Tuning a minibinder against a PTS EIIB type-3 domain

The surface that this binder covers lies mainly on two helical stretches of its target, a PTS EIIB type-3 domain-containing protein from Actinomycetota. Leucines and alanines form a nonpolar patch there, bordered by a run of acidic side chains.

Target sequence: MTQVLVVCAAGASSTFLVRRLTDLASAAGLTWSFAPSSVDSIRDDSTSIVAVSSHVATPQVLDSLITRGISHVVLPDTVRGGFGAEDALAEILSFVDDNDGHAGSIVEPHRVEGTN

The starting design is a helical minibinder of 94 residues: SMLRRRARRALLQAELIYRIAKRGLTSLEYDFRMLKFFREELKKIKKGLKKVKKQRDKMPPEEFERLKKEIERIIKRLERVIKLFEAEIKKKAQ

Backbone model:
Amino acid sequence: MTQVLVVCAAGASSTFLVRRLTDLASAAGLTWSFAPSSVDSIRDDSTSIVAVSSHVATPQVLDSLITRGISHVVLPDTVRGGFGAEDALAEILSFVDDNDGHAGSIVEPHRVEGTN
Amino acid sequence: SMLRRRARRALLQAELIYRIAKRGLTSLEYDFRMLKFFREELKKIKKGLKKVKKQRDKMPPEEFERLKKEIERIIKRLERVIKLFEAEIKKKAQ
Repeated sequence: MTQVLVVCAAGASSTFLVRRLTDLASAAGLTWSFAPSSVDSIRDDSTSIVAVSSHVATPQVLDSLITRGISHVVLPDTVRGGFGAEDALAEILSFVDDNDGHAGSIVEPHRVEGTN
Repeated sequence: SMLRRRARRALLQAELIYRIAKRGLTSLEYDFRMLKFFREELKKIKKGLKKVKKQRDKMPPEEFERLKKEIERIIKRLERVIKLFEAEIKKKAQ
């Protein structure tokens, strides 16, 4: 099961984004979980993917995540103020596919009947 | 290669967006924007394949054939998904 921690900028509600991502992922057949987080609350031994809004993704934040060995993806700048969940999910899916070659169940050939 | 990654990304994203659009989870405005984006990505992928074909002597023959076949398969699937997405958008616009 893929676990995603969502880190948004101040004034943005990661709760709204997380709820939307959960609904979209479920509709897409992904067995993923999403939770809001902050960079400071993420444990060093975390195996979650950290999805960082572009406004939070300063060099300092990214360097910290890299040094700590924490998997992370920077979300497109269209993801703002709790909006853009579709773009966020697409970016996270591409990240997962790039890093293990197996992106959840959405791309399973025997279950995607409308892509002939 | 960068072309392979671009092509895989475009296909994965198109399949995702089509599925959630089909479930009524996206606005018509978003669907039109994404249709335009995927059409543009398809064009760039086709252009990239043409460039690779022109430079086939710059890579091992086995590597070239694998890349060519993979990109061609992705193009066919992306074209099909775009057609399905177009049809879904037309239904929604009625």

All structures and effects described here are computational predictions, and none has been checked in the laboratory.

At the start, the binder's Leu12, Leu16, Ile20 and Leu25 cover the patch around target Leu24, Leu89, Ala90 and Leu93. Binder Arg5, Arg8, Arg9 and Arg33 form salt bridges with target Asp98, Asp97, Glu91 and Asp87, respectively. Each mutant is made from, and compared with, the best design so far, called the template.

The Y30K mutant is predicted to bind worse, so the starting design remains the template. Tyr30, on the binder's second helix, rests against target Glu86 and forms a hydrogen bond with target Asp87. Lysine might seem a natural partner for two acidic residues, but the mutant cannot be placed reliably on the target. A flexible chain may be a poor substitute for a ring that offers both a flat packing surface and a well-positioned hydroxyl.

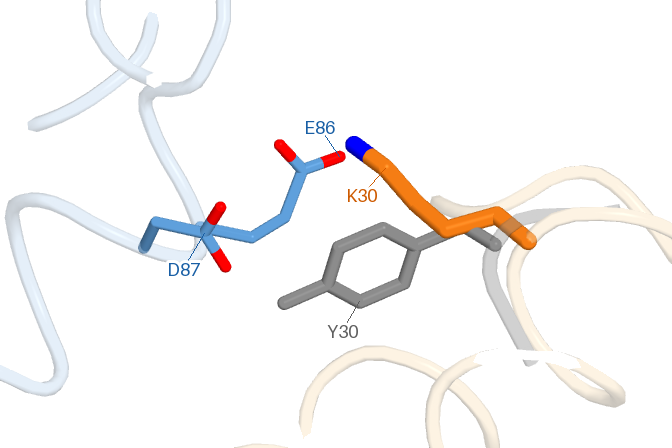
Y30K is laid onto the template's pose, with the old side chain in gray, the new one in orange, and target Glu86 and Asp87 in blue. These views use one predicted model apiece and draw its polar contacts as dashes; some don't hold up in repeat predictions, and the text doesn't count them.

The K51E mutant is predicted to bind far better and becomes the template. Position 51, also on the second helix, has no lasting contact with the target as either lysine or glutamate, so direct contacts do not explain the gain. The binder does settle differently on the target. Reversing a charge in a lysine-rich stretch could ease repulsion within the binder, though that is only an inference.

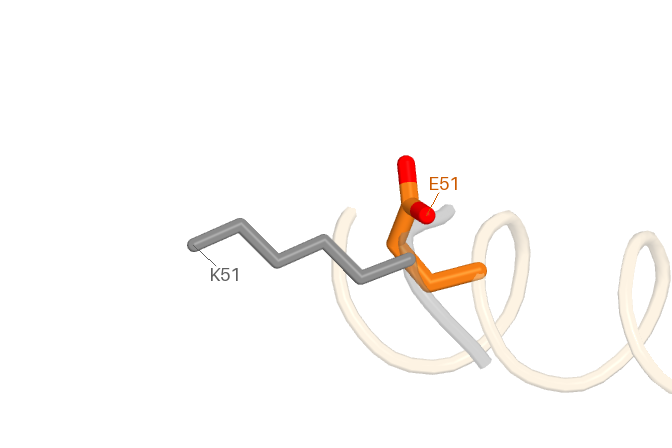
K51E is shown with no target residue near enough to draw.

With R80H, the binder is predicted to bind far worse, and the mutation is dropped. Neither arginine nor histidine at this third-helix position holds a steady contact with the target, although the pose moves. The contacts leave the size of this loss unexplained.

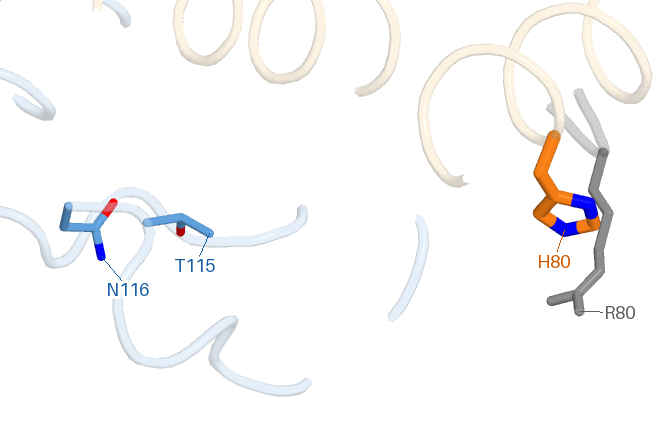
R80H is shown near target Thr115 and Asn116.

Combining E15Q and R77K gives a mutant that is predicted to bind worse, and the template stays. Both positions face the loop near the target's C terminus. Binder Glu15 lies against target Pro109 and Val112, whereas Gln15 meets target Val107, Glu108 and Pro109. Binder Arg77 also leans on target Pro109, but Lys77 only grazes target Glu108 and His110. Two conservative mutations thus rearrange the loop contacts, and either could be responsible for the loss.

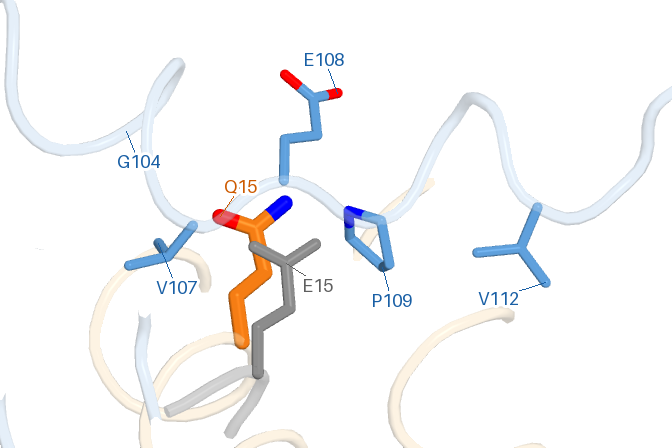
E15Q appears beside target Val107, Glu108, Pro109 and Val112.

The mutant carrying R8A and E15D is predicted to bind far worse and is set aside. It has no dependable pose, so only the old contacts can guide us. Alanine cannot keep the salt bridge and packing between binder Arg8 and target Asp97. Aspartate at position 15 has less reach toward target Pro109 and Val112, and it suits a helix less well than glutamate. Both are plausible costs, and this mutant does not separate them.

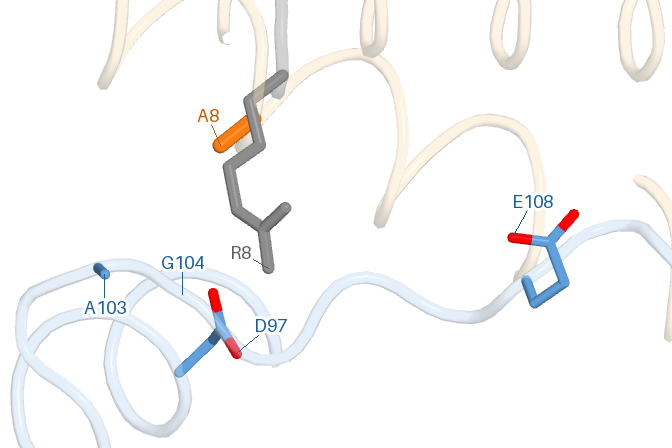
R8A is shown with target Asp97, Ala103, Gly104 and Glu108.

When R23H is paired with Y30K, the binder is predicted to bind worse, and neither mutation is kept. His23, at the end of the binder's first helix, sits against target Ala27 as the arginine does. Here binder Lys30 has a defined position, lying along target Glu86 and forming a salt bridge with target Asp87. The result agrees with that of Y30K alone, though His23 may contribute. A new salt bridge does not guarantee a better design.

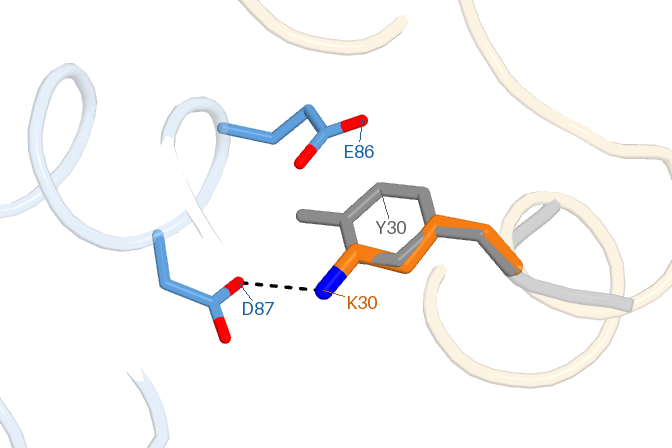
Y30K is shown next to target Glu86 and Asp87.

The R23A mutant is predicted to bind better and becomes the template, which now carries K51E and R23A. Where binder Arg23 presses against target Ala27, alanine makes only glancing contact. Elsewhere, binder Leu12 gains packing against target Val107. A small side chain at this end of the helix may let the rest of the interface settle more comfortably, and alanine also favors helical structure.

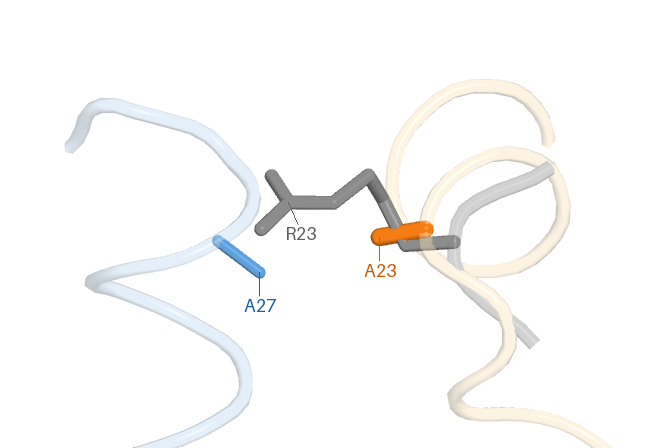
R23A is shown opposite target Ala27.

Together, R19A and T26W yield a binder that is predicted to bind far worse, so both are discarded. In the template, binder Arg19 lies against target Ile106, close to the like charge of target Arg111, and Thr26 in the binder's loop just brushes target Glu86. The mutant's placement is uncertain. Lost arginine packing may outweigh any relief from repulsion, or tryptophan may be too bulky for the loop.

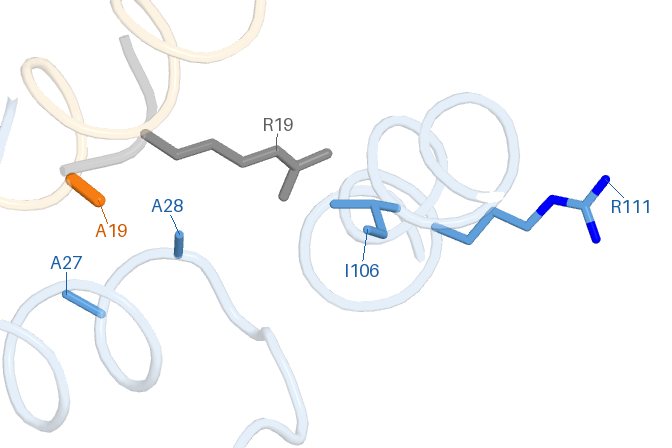
R19A appears with target Ala27, Ala28, Ile106 and Arg111.

The K92Q mutant is predicted to bind about as well as the template, which is retained. Position 92 lies near the end of the binder's third helix, and neither side chain engages the target consistently. The pose shifts, showing that movement alone need not mean a gain or a loss.

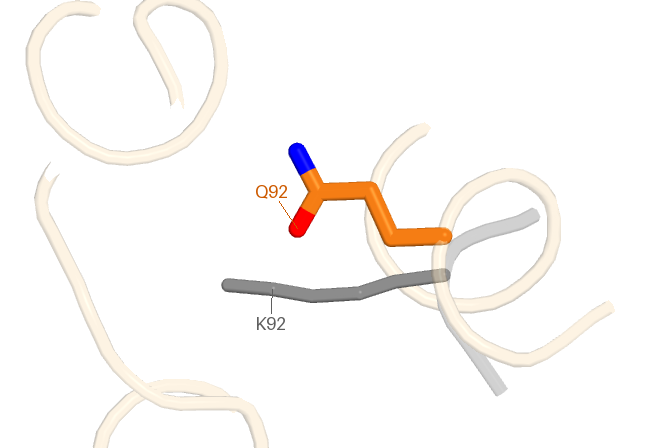
K92Q is shown with no target residue within drawing range.

With A23Y, the binder is predicted to bind worse, so alanine stays. Tyrosine restores packing against target Ala27. Binder Glu15 also gains contact with target Pro109, and binder Arg77 forms a salt bridge with target Glu108, while binder Leu12 loses target Val107. Arginine and tyrosine both make more contact at position 23 than alanine and both fare worse, which suggests that this site prefers a small residue.

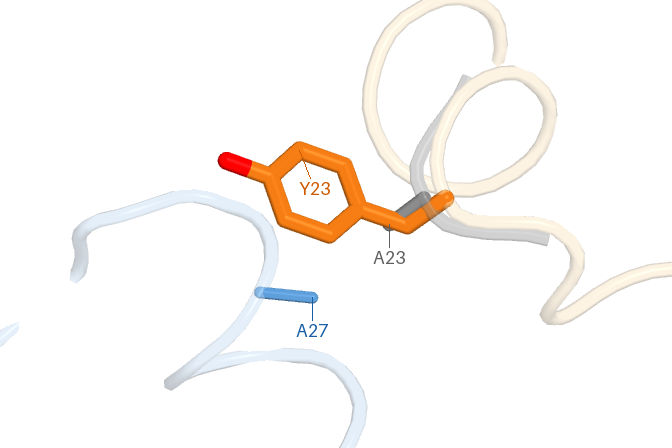
A23Y is shown beside target Ala27.

The L12E mutant is predicted to bind far worse and is rejected. Leu12, on the binder's first helix, nestles against target Asp97 and Val107. Glutamate still touches that aspartate, but now brings a negative charge next to it. The pose changes, and binder Arg8 loses both its packing and its salt bridge with target Asp97. Charge repulsion probably spoils this site and disturbs the neighboring interaction one helical turn away.

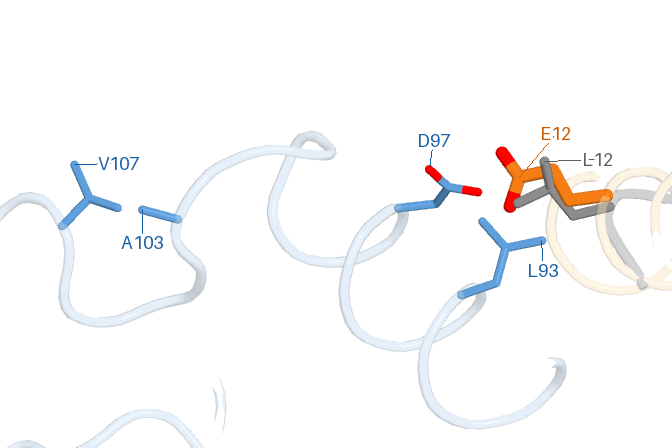
L12E is shown among target Leu93, Asp97, Ala103 and Val107.

The double mutant with D31Q and K92Q is predicted to bind better, and both mutations join K51E and R23A in the template. Neither position has a stable target contact before or after. However, binder Thr26 now packs against target Glu86 and forms a hydrogen bond with it, while binder Ile20 loses touch with that residue. Since K92Q alone makes little difference, D31Q is the likelier cause, by itself or in combination. Removing a negative charge from the second helix may help the nearby loop approach this acidic surface.

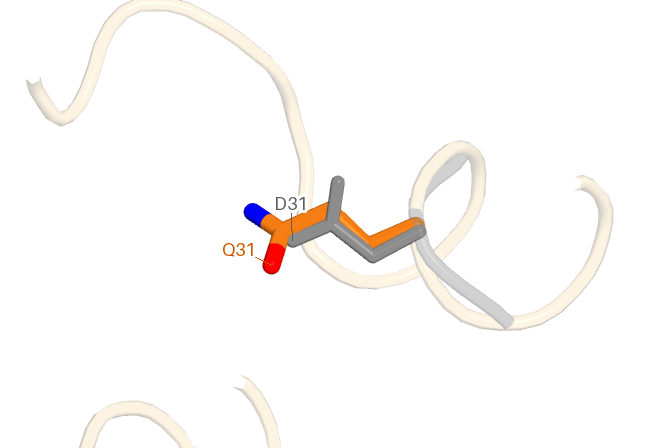
D31Q is shown without target residues, as none lies close enough.

Introducing Q13H with R77Q leaves predicted binding about the same, and the template is unchanged. Binder Gln13 rests on target Ala90 and makes hydrogen bonds to its backbone and to target Ser94. Histidine keeps only the packing, while position 77 has no regular partner in either form. Unless the two mutations offset each other, those hydrogen bonds seem to add little, perhaps because water can satisfy the same groups.

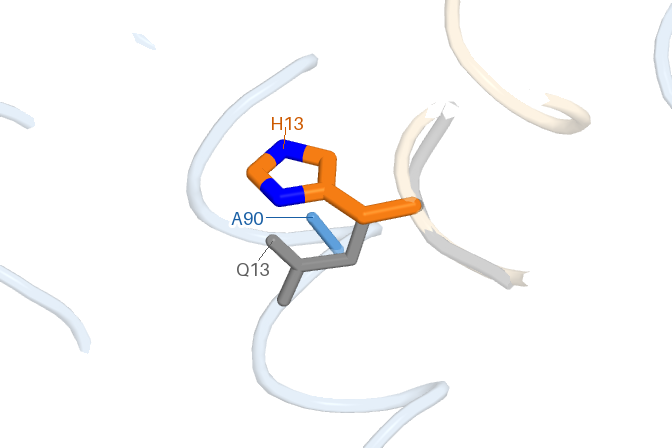
Q13H is shown near target Ala90, with the old binder laid onto the new pose.

The E15M mutant is predicted to bind much like the template and is not adopted. In this template, binder Glu15 has no persistent target contact, whereas methionine reaches target Val107. The pairing is chemically reasonable, but a contact with a possibly mobile loop may be worth little.

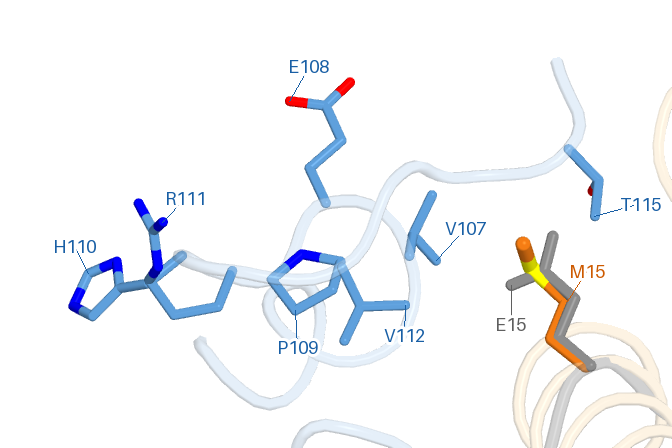
E15M appears alongside the target loop from Val107 to Val112.

With E15I, predicted binding is again essentially unchanged, so glutamate stays. Isoleucine gives this otherwise unengaged position contacts with target Ile106, Glu108 and Pro109. Binder Tyr18 also meets target Pro109, and binder Arg19 packs against target Val107 and forms a hydrogen bond to its backbone. The cost of holding the loop in place may cancel what these contacts provide.

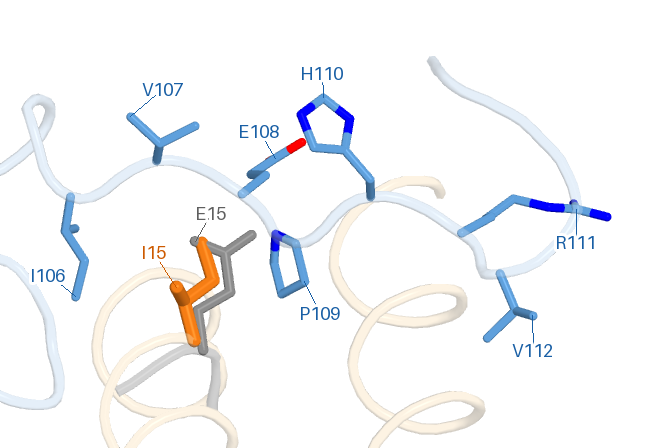
E15I is shown with target residues Ile106 through Val112.

The R80V mutant is predicted to bind about equally well and is not carried forward. Binder Arg80 now donates a hydrogen bond to the backbone of target Gly114, and valine gives it up at no evident cost. The large loss with R80H in an earlier template is therefore hard to attribute to a simple need for arginine.

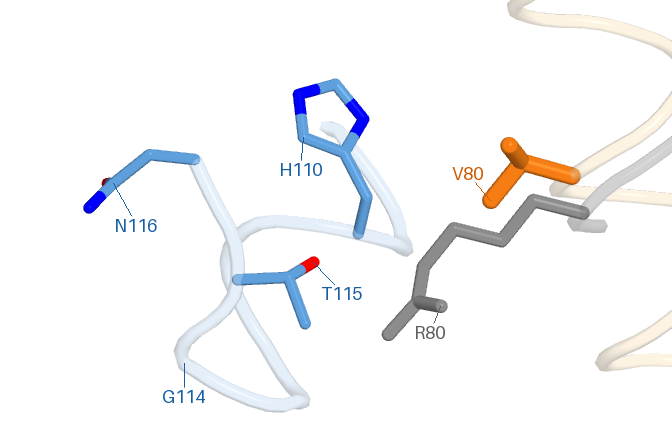
R80V is shown near target His110, Gly114, Thr115 and Asn116.

For L16Y, the prediction is no real change in binding, and leucine is retained. Binder Leu16 sits on the nonpolar patch at target Leu89, Ala90 and Leu93. Tyrosine keeps these partners and adds packing and a backbone hydrogen bond at target Glu86. As the pose adjusts, binder Leu12 reaches target Leu93 and binder Ile20 reaches target Glu86, but binder Arg8 loses its packing against target Asp97. The patch appears to accommodate a larger ring without rewarding it.

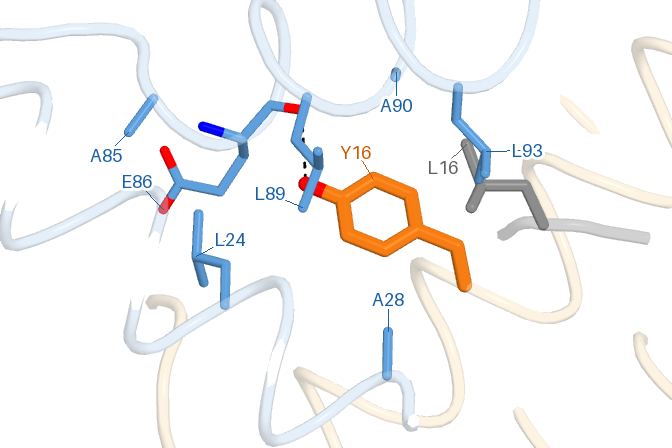
L16Y is shown with target Leu24, Glu86, Leu89, Ala90 and Leu93.

The mutant with R77L and R80N is predicted to bind comparably to the template, which stays in place. Binder Leu77 skims target Arg111, where arginine has no steady partner, and binder Asn80 lacks the hydrogen bond to target Gly114. Binder Leu12 and Arg19 pick up target Ala103 and Pro109, respectively. Here too, exchanging contacts along the target's loop has little net effect.

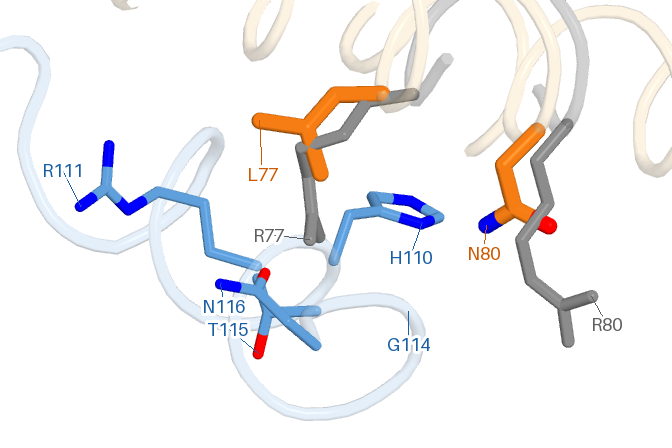
R77L and R80N appear with target His110, Arg111, Gly114, Thr115 and Asn116.

The V81A mutant is predicted to bind about the same and is not kept. Neither valine nor alanine at this third-helix position makes sustained contact with the target. Binder Arg19 loses its hydrogen bond to the backbone of target Ala28, apparently with little consequence.

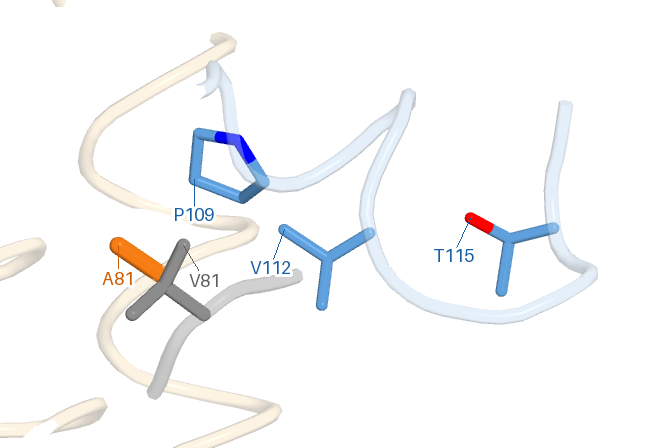
V81A is shown with target Pro109, Val112 and Thr115.

The best design overall carries R23A, D31Q, K51E and K92Q, and it is predicted to bind far better than the starting design, with a confidently modelled interface.

Final sequence: SMLRRRARRALLQAELIYRIAKAGLTSLEYQFRMLKFFREELKKIKKGLKEVKKQRDKMPPEEFERLKKEIERIIKRLERVIKLFEAEIKKQAQ

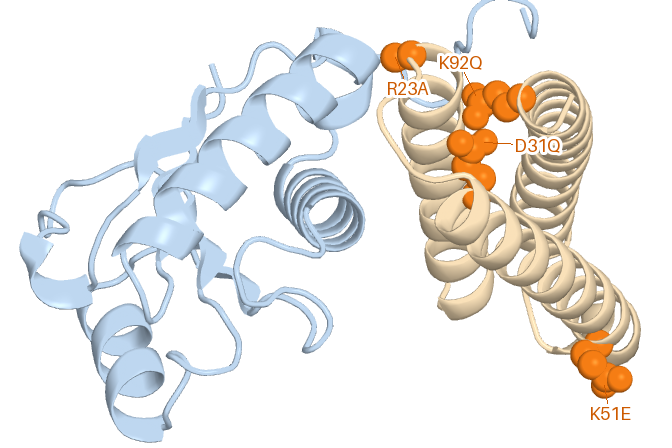
The whole final complex is shown with the target in pale blue, the binder in pale orange, and the side chains changed by R23A, D31Q, K51E and K92Q as orange spheres.

Against this target, the predictions favor a binder whose first helix lays nonpolar side chains on the leucine and alanine patch and offers arginines to its acidic border. Binder Leu16 covers target Leu89, Ala90 and Leu93, with tyrosine tolerated in its place, while binder Ile20 and Leu25 cover target Leu24. Binder Arg5, Arg8 and Arg9 pair with target Asp98, Asp97 and Glu91, although no mutant isolates their contributions. Near target Glu86 and Asp87, the favored design uses binder Thr26 and Tyr30, neutral side chains that both pack and form hydrogen bonds.

The predictions also favor leucine at binder position 12, a small residue at 23 and, away from the interface, glutamate at 51 and probably glutamine at 31. They argue against a negative charge at 12, lysine at 30, bulk at 23 and histidine at 80, and against the pairs R8A with E15D, E15Q with R77K, and R19A with T26W. Extra contacts with the target's C-terminal loop bring no predicted benefit, so the fit to its helical surface deserves priority.